# Design review: a nanobody against acyl carrier protein

An aspartate on a helix of the target, acyl carrier protein from Thermosynechococcus vestitus, hydrogen-bonds to the backbone of consecutive residues in the starting nanobody. Beside it lie alanine and isoleucine side chains, bordered by glutamates. All structures and binding outcomes here are computed, not measured.

Target sequence: MNQSEILEKVKAIVADQLSVDPEKVVPEASFAEDLNADSLDSVELIMALEEEFGVEIPDEEAEKLKTVQDVLDFINNKVAA

Starting nanobody: QVQLVETGGGLVQTGGSLRLSCKASGRTDITKTTGWFRQAPGKERDFVAKIIWIDGTTTYADSVKGRFTISRDNASNMVYLLMNNLKPEDTAVYYCAAAAIPVRHSDSEILYSYWGQGTQVTVSS

Folding the sequences together gives this model.
Amino acid sequence: MNQSEILEKVKAIVADQLSVDPEKVVPEASFAEDLNADSLDSVELIMALEEEFGVEIPDEEAEKLKTVQDVLDFINNKVAA
Amino acid sequence: QVQLVETGGGLVQTGGSLRLSCKASGRTDITKTTGWFRQAPGKERDFVAKIIWIDGTTTYADSVKGRFTISRDNASNMVYLLMNNLKPEDTAVYYCAAAAIPVRHSDSEILYSYWGQGTQVTVSS
């Protein structure tokens, strides 16, 4: 899966899970501030990402994922191996 | 991994009915949404219907509302698509697909990671 495909899938997941316009899901967007995710939304989003990409995101790593770009960076790092 | 196998396709007259079945096996505990898509010759693959396993919520494409019904049997890991009042434009290969998440708002196939091989439905005039 290349980076363009990862971006498209992450945007689709985030937009669907947070019920926002996909065009608002840009790399610089903050989940809490720009996409209005609350703590339950954040937990469910992390679970969706783990299941979709087949990765584990421990709590301490999940706390670092504040923006869409943070998620892209994390996933790109995990799937590049 | 999850394996999906579609059955129930075939040839039917305009106005007729068919019921497609999708049997899931393997790691079925990781599938949260099952959907049906279809692809007519020379066309893009289009959303038909989906069902979310946890609460049974169903969604249909406008072109099939009132004619098609998606349902599930939790005990057998089966999902069905009952297609009534079939029309020639319903002719397509029908695919069962599964997503690892509850797909709430999107009809895009990008969220579905597991796909069956497809079953042909042909509606004659």

Numbering is sequential along each chain. The binder's CDR3 loop meets that aspartate, target Asp16, through Arg104, His105 and Ser106. Each variant mutates the working design, meaning the best binder so far.

1. Ile101→Thr + Leu111→Trp is predicted to make the binder inferior to the starting design. In CDR3, Ile101 rests on target Ile13 and Ala48, and Leu111 on target Ala12, Ile13 and Asp16. The variant has no reliable pose. Added polarity, added bulk or both may spoil this largely nonpolar fit.

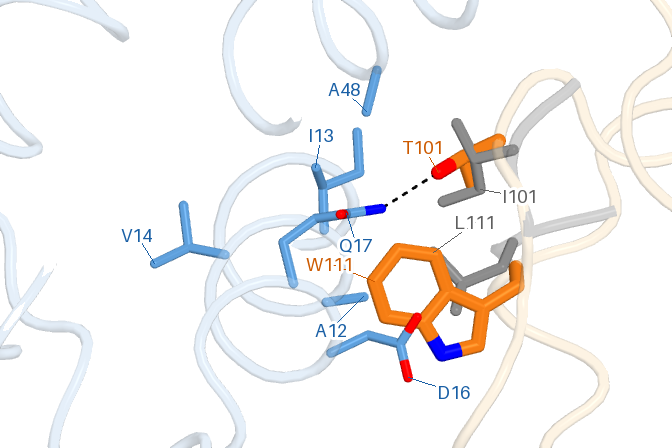
Ile101→Thr + Leu111→Trp near target Ala12, Ile13, Asp16 and Ala48, with old side chains gray, new ones orange and target residues blue. Dashes in these pictures mark polar contacts in a single prediction; the text counts only contacts that most of the models share.

2. Modelling places Ile30→Val + Ala100→Ser about level with the working design, which is retained. Position 30, in CDR1, has no steady target contact either way. Ala100 in CDR3 lies against target Glu51, whereas serine only grazes Glu51 and Glu52, so its hydroxyl appears to add little.

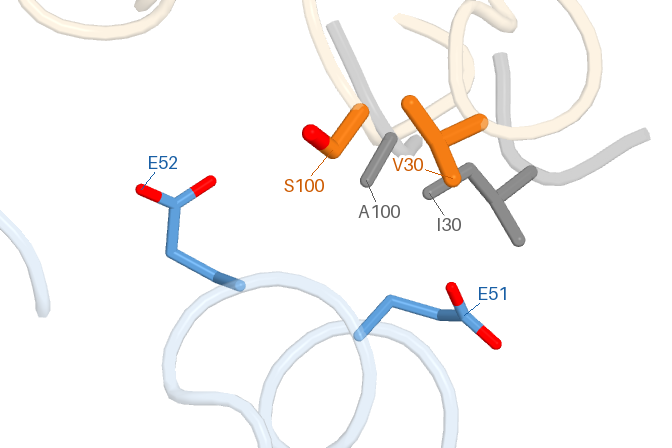
Ile30→Val + Ala100→Ser with target Glu51 and Glu52.

3. With Ile110→Asp + Leu111→Phe, the predicted hold on the target is looser. Ile110 in CDR3 packs against target Glu8 and Lys9, but the variant cannot be placed confidently. Aspartate may be repelled by Glu8, and phenylalanine may crowd the helix that leucine fits.

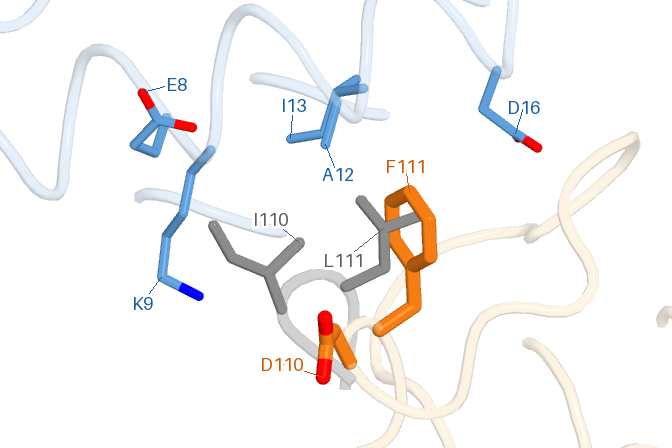
Ile110→Asp + Leu111→Phe with target Glu8, Lys9, Ala12, Ile13 and Asp16.

4. Due to Ile101→Asn + Ile110→Gln, the modelled interaction is undermined. Both packing isoleucines become polar amides, and no dependable pose emerges. Amides are costly to bury without hydrogen-bond partners, which could matter at either position.

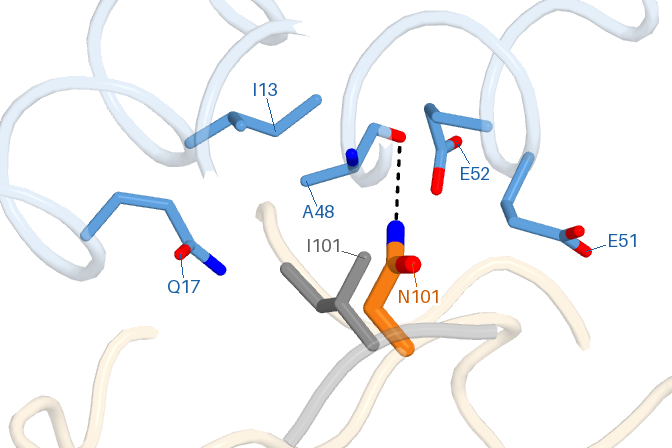
Ile101→Asn with target Ile13, Gln17 and Ala48.

5. Leu111→His pushes predicted binding downward. Leucine's contacts with target Ala12, Ile13 and Asp16 give way to an uncertain pose. This mutation stands alone, and suggests that the patch prefers an aliphatic side chain to a polar ring.

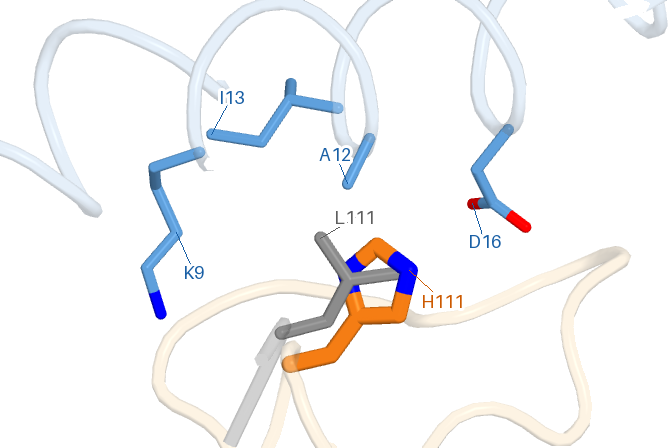
Leu111→His with target Ala12, Ile13 and Asp16.

6. In predicted binding, Ile30→Val leaves the binder on par with the working design and is not kept. Neither side chain engages the target steadily, so the missing methyl group presumably matters little.

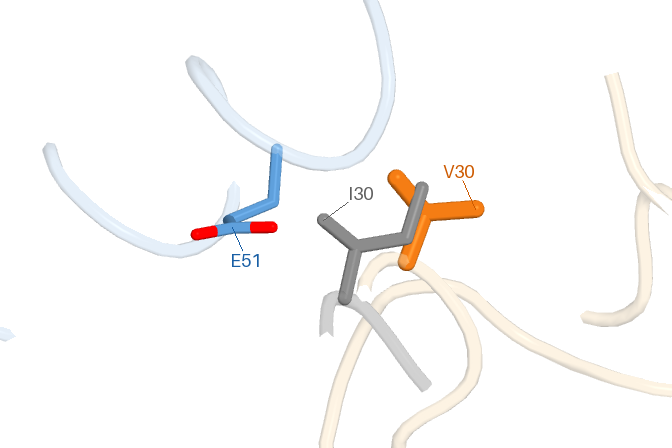
Ile30→Val with target Glu51.

7. Computation ranks Val103→Gln + Ile110→Leu below the working design. Val103 in CDR3 only brushes target Asp16, while Ile110 sits on target Glu8 and Lys9; the variant's placement is unclear. Leucine is still hydrophobic, so branching may matter at 110, though the glutamine could equally be responsible.

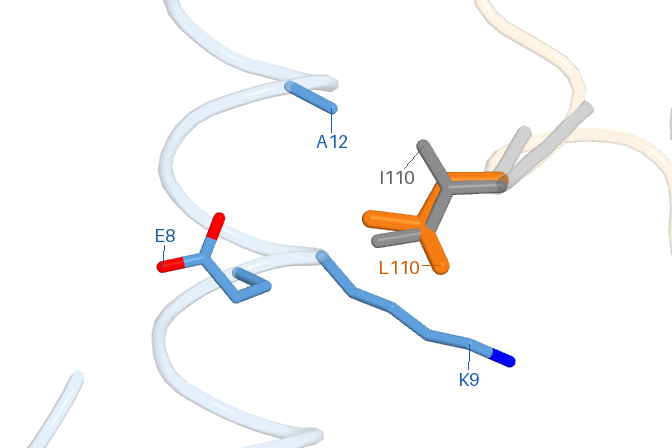
Ile110→Leu with target Glu8, Lys9 and Ala12.

8. The change is Val103→Arg + Ser106→Ala, and the expected hold is looser. Arginine might seem suited to nearby target Asp16, yet no convincing pose results. Ser106 bonds to Asp16 through its backbone, which alanine retains, so the contacts do not explain the loss.

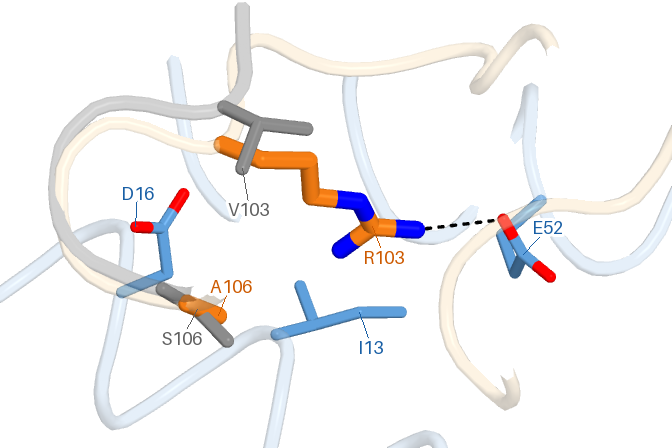
Val103→Arg + Ser106→Ala with target Ile13, Asp16 and Glu52.

9. Through Ile101→Phe + Val103→Ile, the predicted interaction is reinforced, and both mutations enter the working design. Phenylalanine keeps the contacts with target Ile13 and Ala48 and also reaches Glu52, while position 103 still just skims target Asp16. Binder Lys32 loses its salt bridge to target Glu51, and binder His105 its packing on Asp16. The ring's wider coverage plausibly outweighs these losses, although this pair alone cannot assign credit.

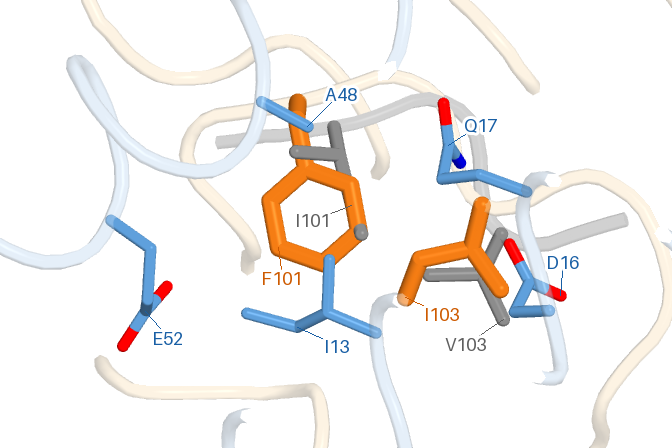
Ile101→Phe + Val103→Ile with target Ile13, Asp16, Ala48 and Glu52.

10. Phe101→Ile moves computed binding downward. Isoleucine still touches target Ile13 and Ala48 but no longer Glu52, and binder Ala100 comes off target Glu51. With Ile103 unchanged, this reversal isolates the benefit of phenylalanine.

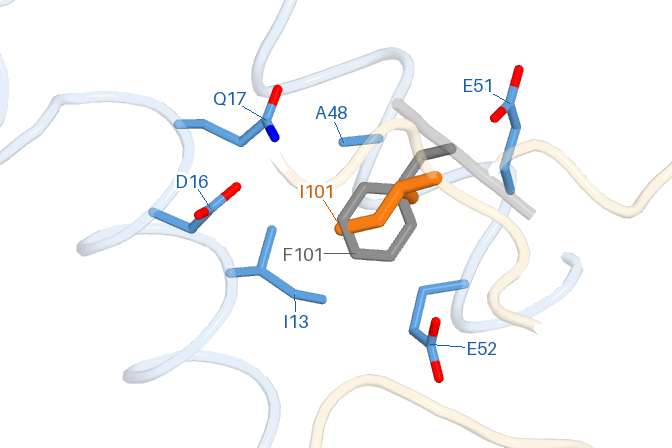
Phe101→Ile with target Ile13, Ala48, Glu51 and Glu52.

11. Phe101→Lys + Ile103→Asn is expected to make the binder far inferior to the working design. The ring spanning target Ile13, Ala48 and Glu52 is gone, and the pose is unreliable. Despite the neighbouring glutamates, a charge probably fits poorly over this nonpolar spot; the asparagine may also contribute.

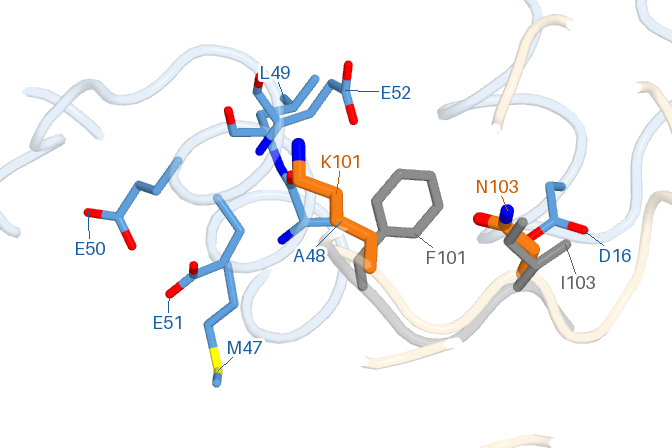
Phe101→Lys + Ile103→Asn, laid onto the earlier design's pose, with target Asp16, Ala48 and Glu52.

12. Modelling puts Ala100→Pro + Phe101→Leu below the working design. The old pair covers target Glu51, Ile13, Ala48 and Glu52; the new one yields no trustworthy arrangement. Proline may distort the loop, and leucine may lack the ring's reach.

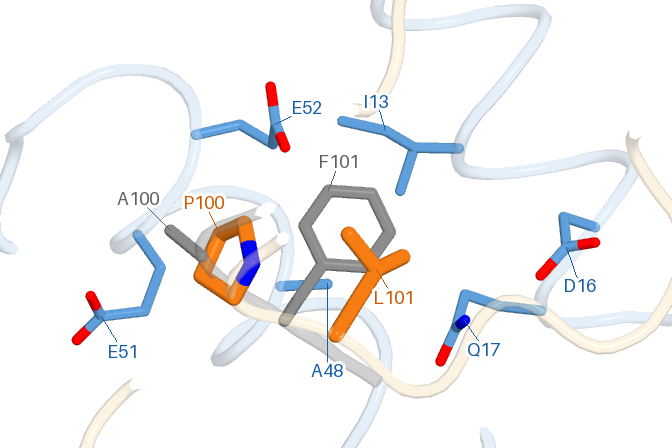
Ala100→Pro + Phe101→Leu with target Ile13, Ala48, Glu51 and Glu52.

13. With Ser106→Asn, the computed hold is looser. In the working design, serine both packs against target Asp16 and bonds to it through the backbone. Asparagine leaves the pose unresolved, perhaps because a larger side chain fits badly so close to the aspartate.

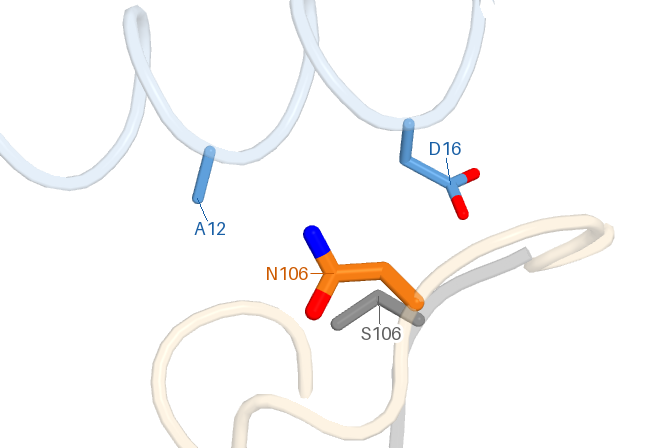
Ser106→Asn with target Ala12 and Asp16.

14. Owing to His105→Phe + Ile110→Tyr, the predicted interaction is weakened. His105 lies on target Ser19 and bonds to Asp16, while Ile110 lies on target Glu8 and Lys9, here with a backbone hydrogen bond to Lys9. The variant has no clear placement, possibly reflecting lost polarity at 105 or excess bulk at 110.

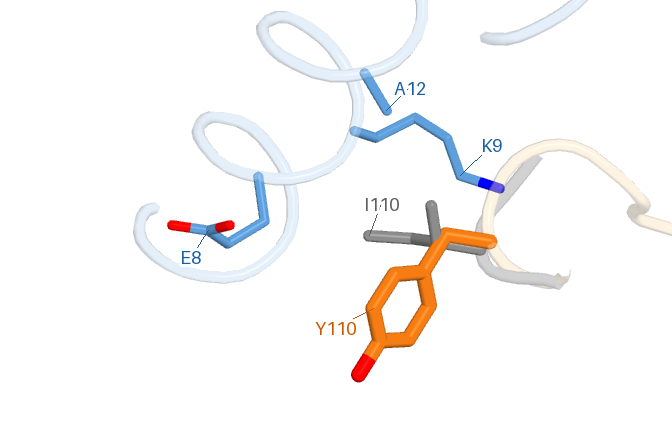
Ile110→Tyr with target Glu8, Lys9 and Ala12.

15. Phe101→Ser + Ile103→Thr drives predicted binding sharply downward, and no credible pose remains. Serine is probably too small and polar to cover target Ile13 and Ala48. Position 103 has little contact to lose, but its share is not isolated.

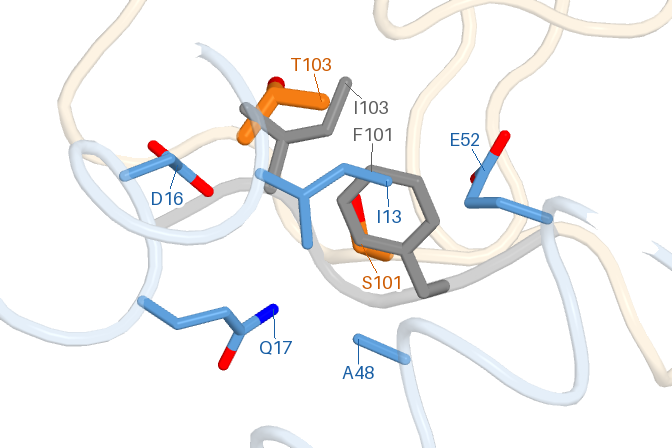
Phe101→Ser + Ile103→Thr with target Ile13, Asp16, Ala48 and Glu52.

16. In modelled binding, Phe101→Met + His105→Tyr makes the binder far inferior to the working design. Its contacts cannot be read reliably. Flexible methionine may replace a flat ring poorly over target Ile13 and Ala48, or tyrosine may be too large beside target Ser19.

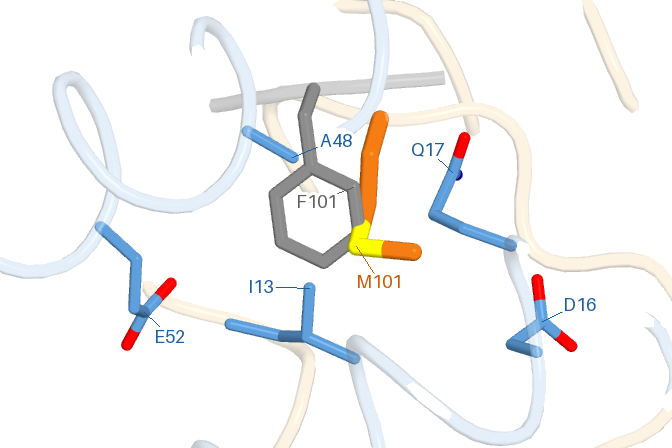
Phe101→Met with target Ile13, Ala48 and Glu52.

17. Computation places Ile103→Val + Ser108→Asn above the working design, and both are carried forward. The restored valine grazes target Asp16 just as isoleucine does. Asn108 in CDR3 lightly touches target Ala12, where serine has no steady contact. Such marginal contacts do not explain the gain.

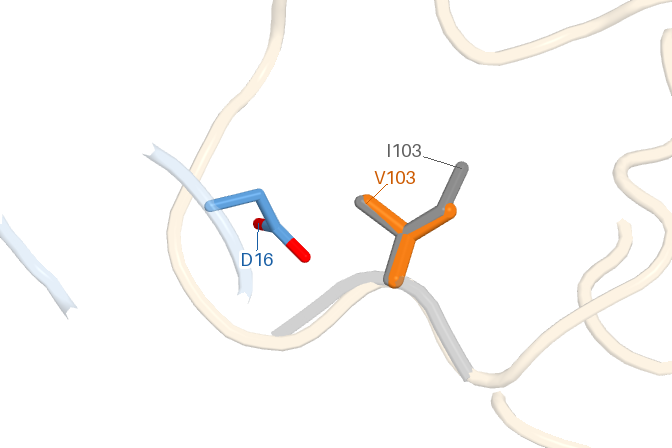
Ile103→Val with target Asp16.

18. The change is Ala100→Lys, and the predicted hold is tighter, so it is kept. Lysine preserves the packing on target Glu51 and adds a hydrogen bond to the backbone of target Glu52, while binder Ser113 loses a hydrogen bond to target Lys9. A long, positive side chain plausibly suits this acidic edge.

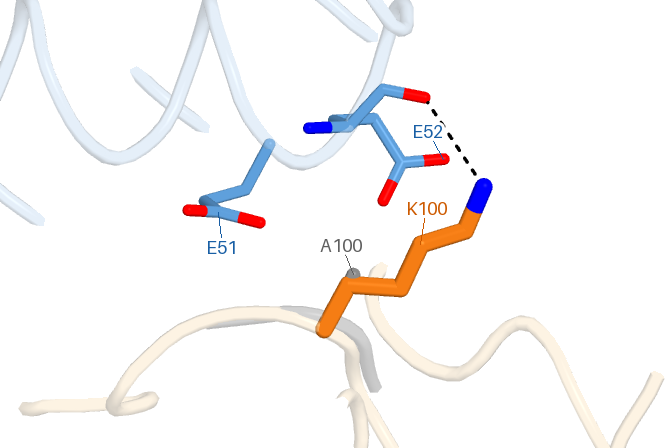
Ala100→Lys with target Glu51 and Glu52.

The best design overall is variant 18, which differs from the start by Ala100→Lys + Ile101→Phe + Ser108→Asn. Its predicted binding is far better than the starting nanobody's, and its interface is modelled with moderate confidence.

Final sequence: QVQLVETGGGLVQTGGSLRLSCKASGRTDITKTTGWFRQAPGKERDFVAKIIWIDGTTTYADSVKGRFTISRDNASNMVYLLMNNLKPEDTAVYYCAAAKFPVRHSDNEILYSYWGQGTQVTVSS

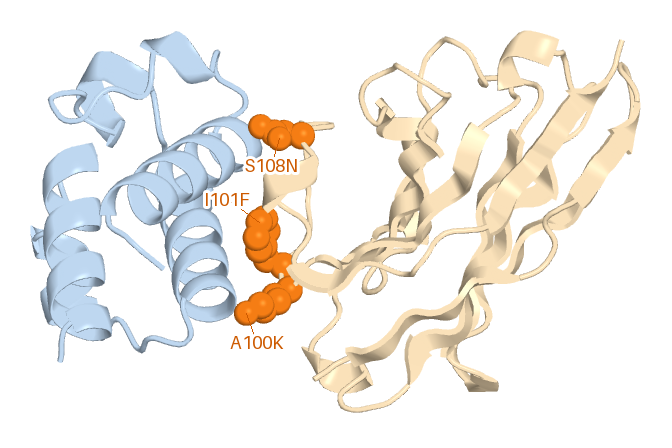
The whole final complex, with the target pale blue, the binder pale orange and side chains that differ from the start as orange spheres.

The predictions favor an interface carried by CDR3. They prefer phenylalanine at binder position 101, across target Ile13, Ala48 and Glu52, and lysine at 100, beside target Glu51. They favor keeping aliphatic Ile110 and Leu111 against the target helix from Glu8 to Asp16. The backbone of binder Arg104, His105 and Ser106 should stay bonded to target Asp16, with small serine retained at 106. Binder Pro102 and Ser113 add hydrogen bonds to target Gln17 and Glu52 respectively, and binder Val103 with Asn108 is supported only as a pair.

The predictions argue against histidine at 111, asparagine at 106 and a return to isoleucine at 101. Less certainly, because the evidence comes from paired mutations, they also discourage polar or charged side chains at 101, proline at 100, any tested replacement of Ile110, and large aromatic rings at 105 or 111.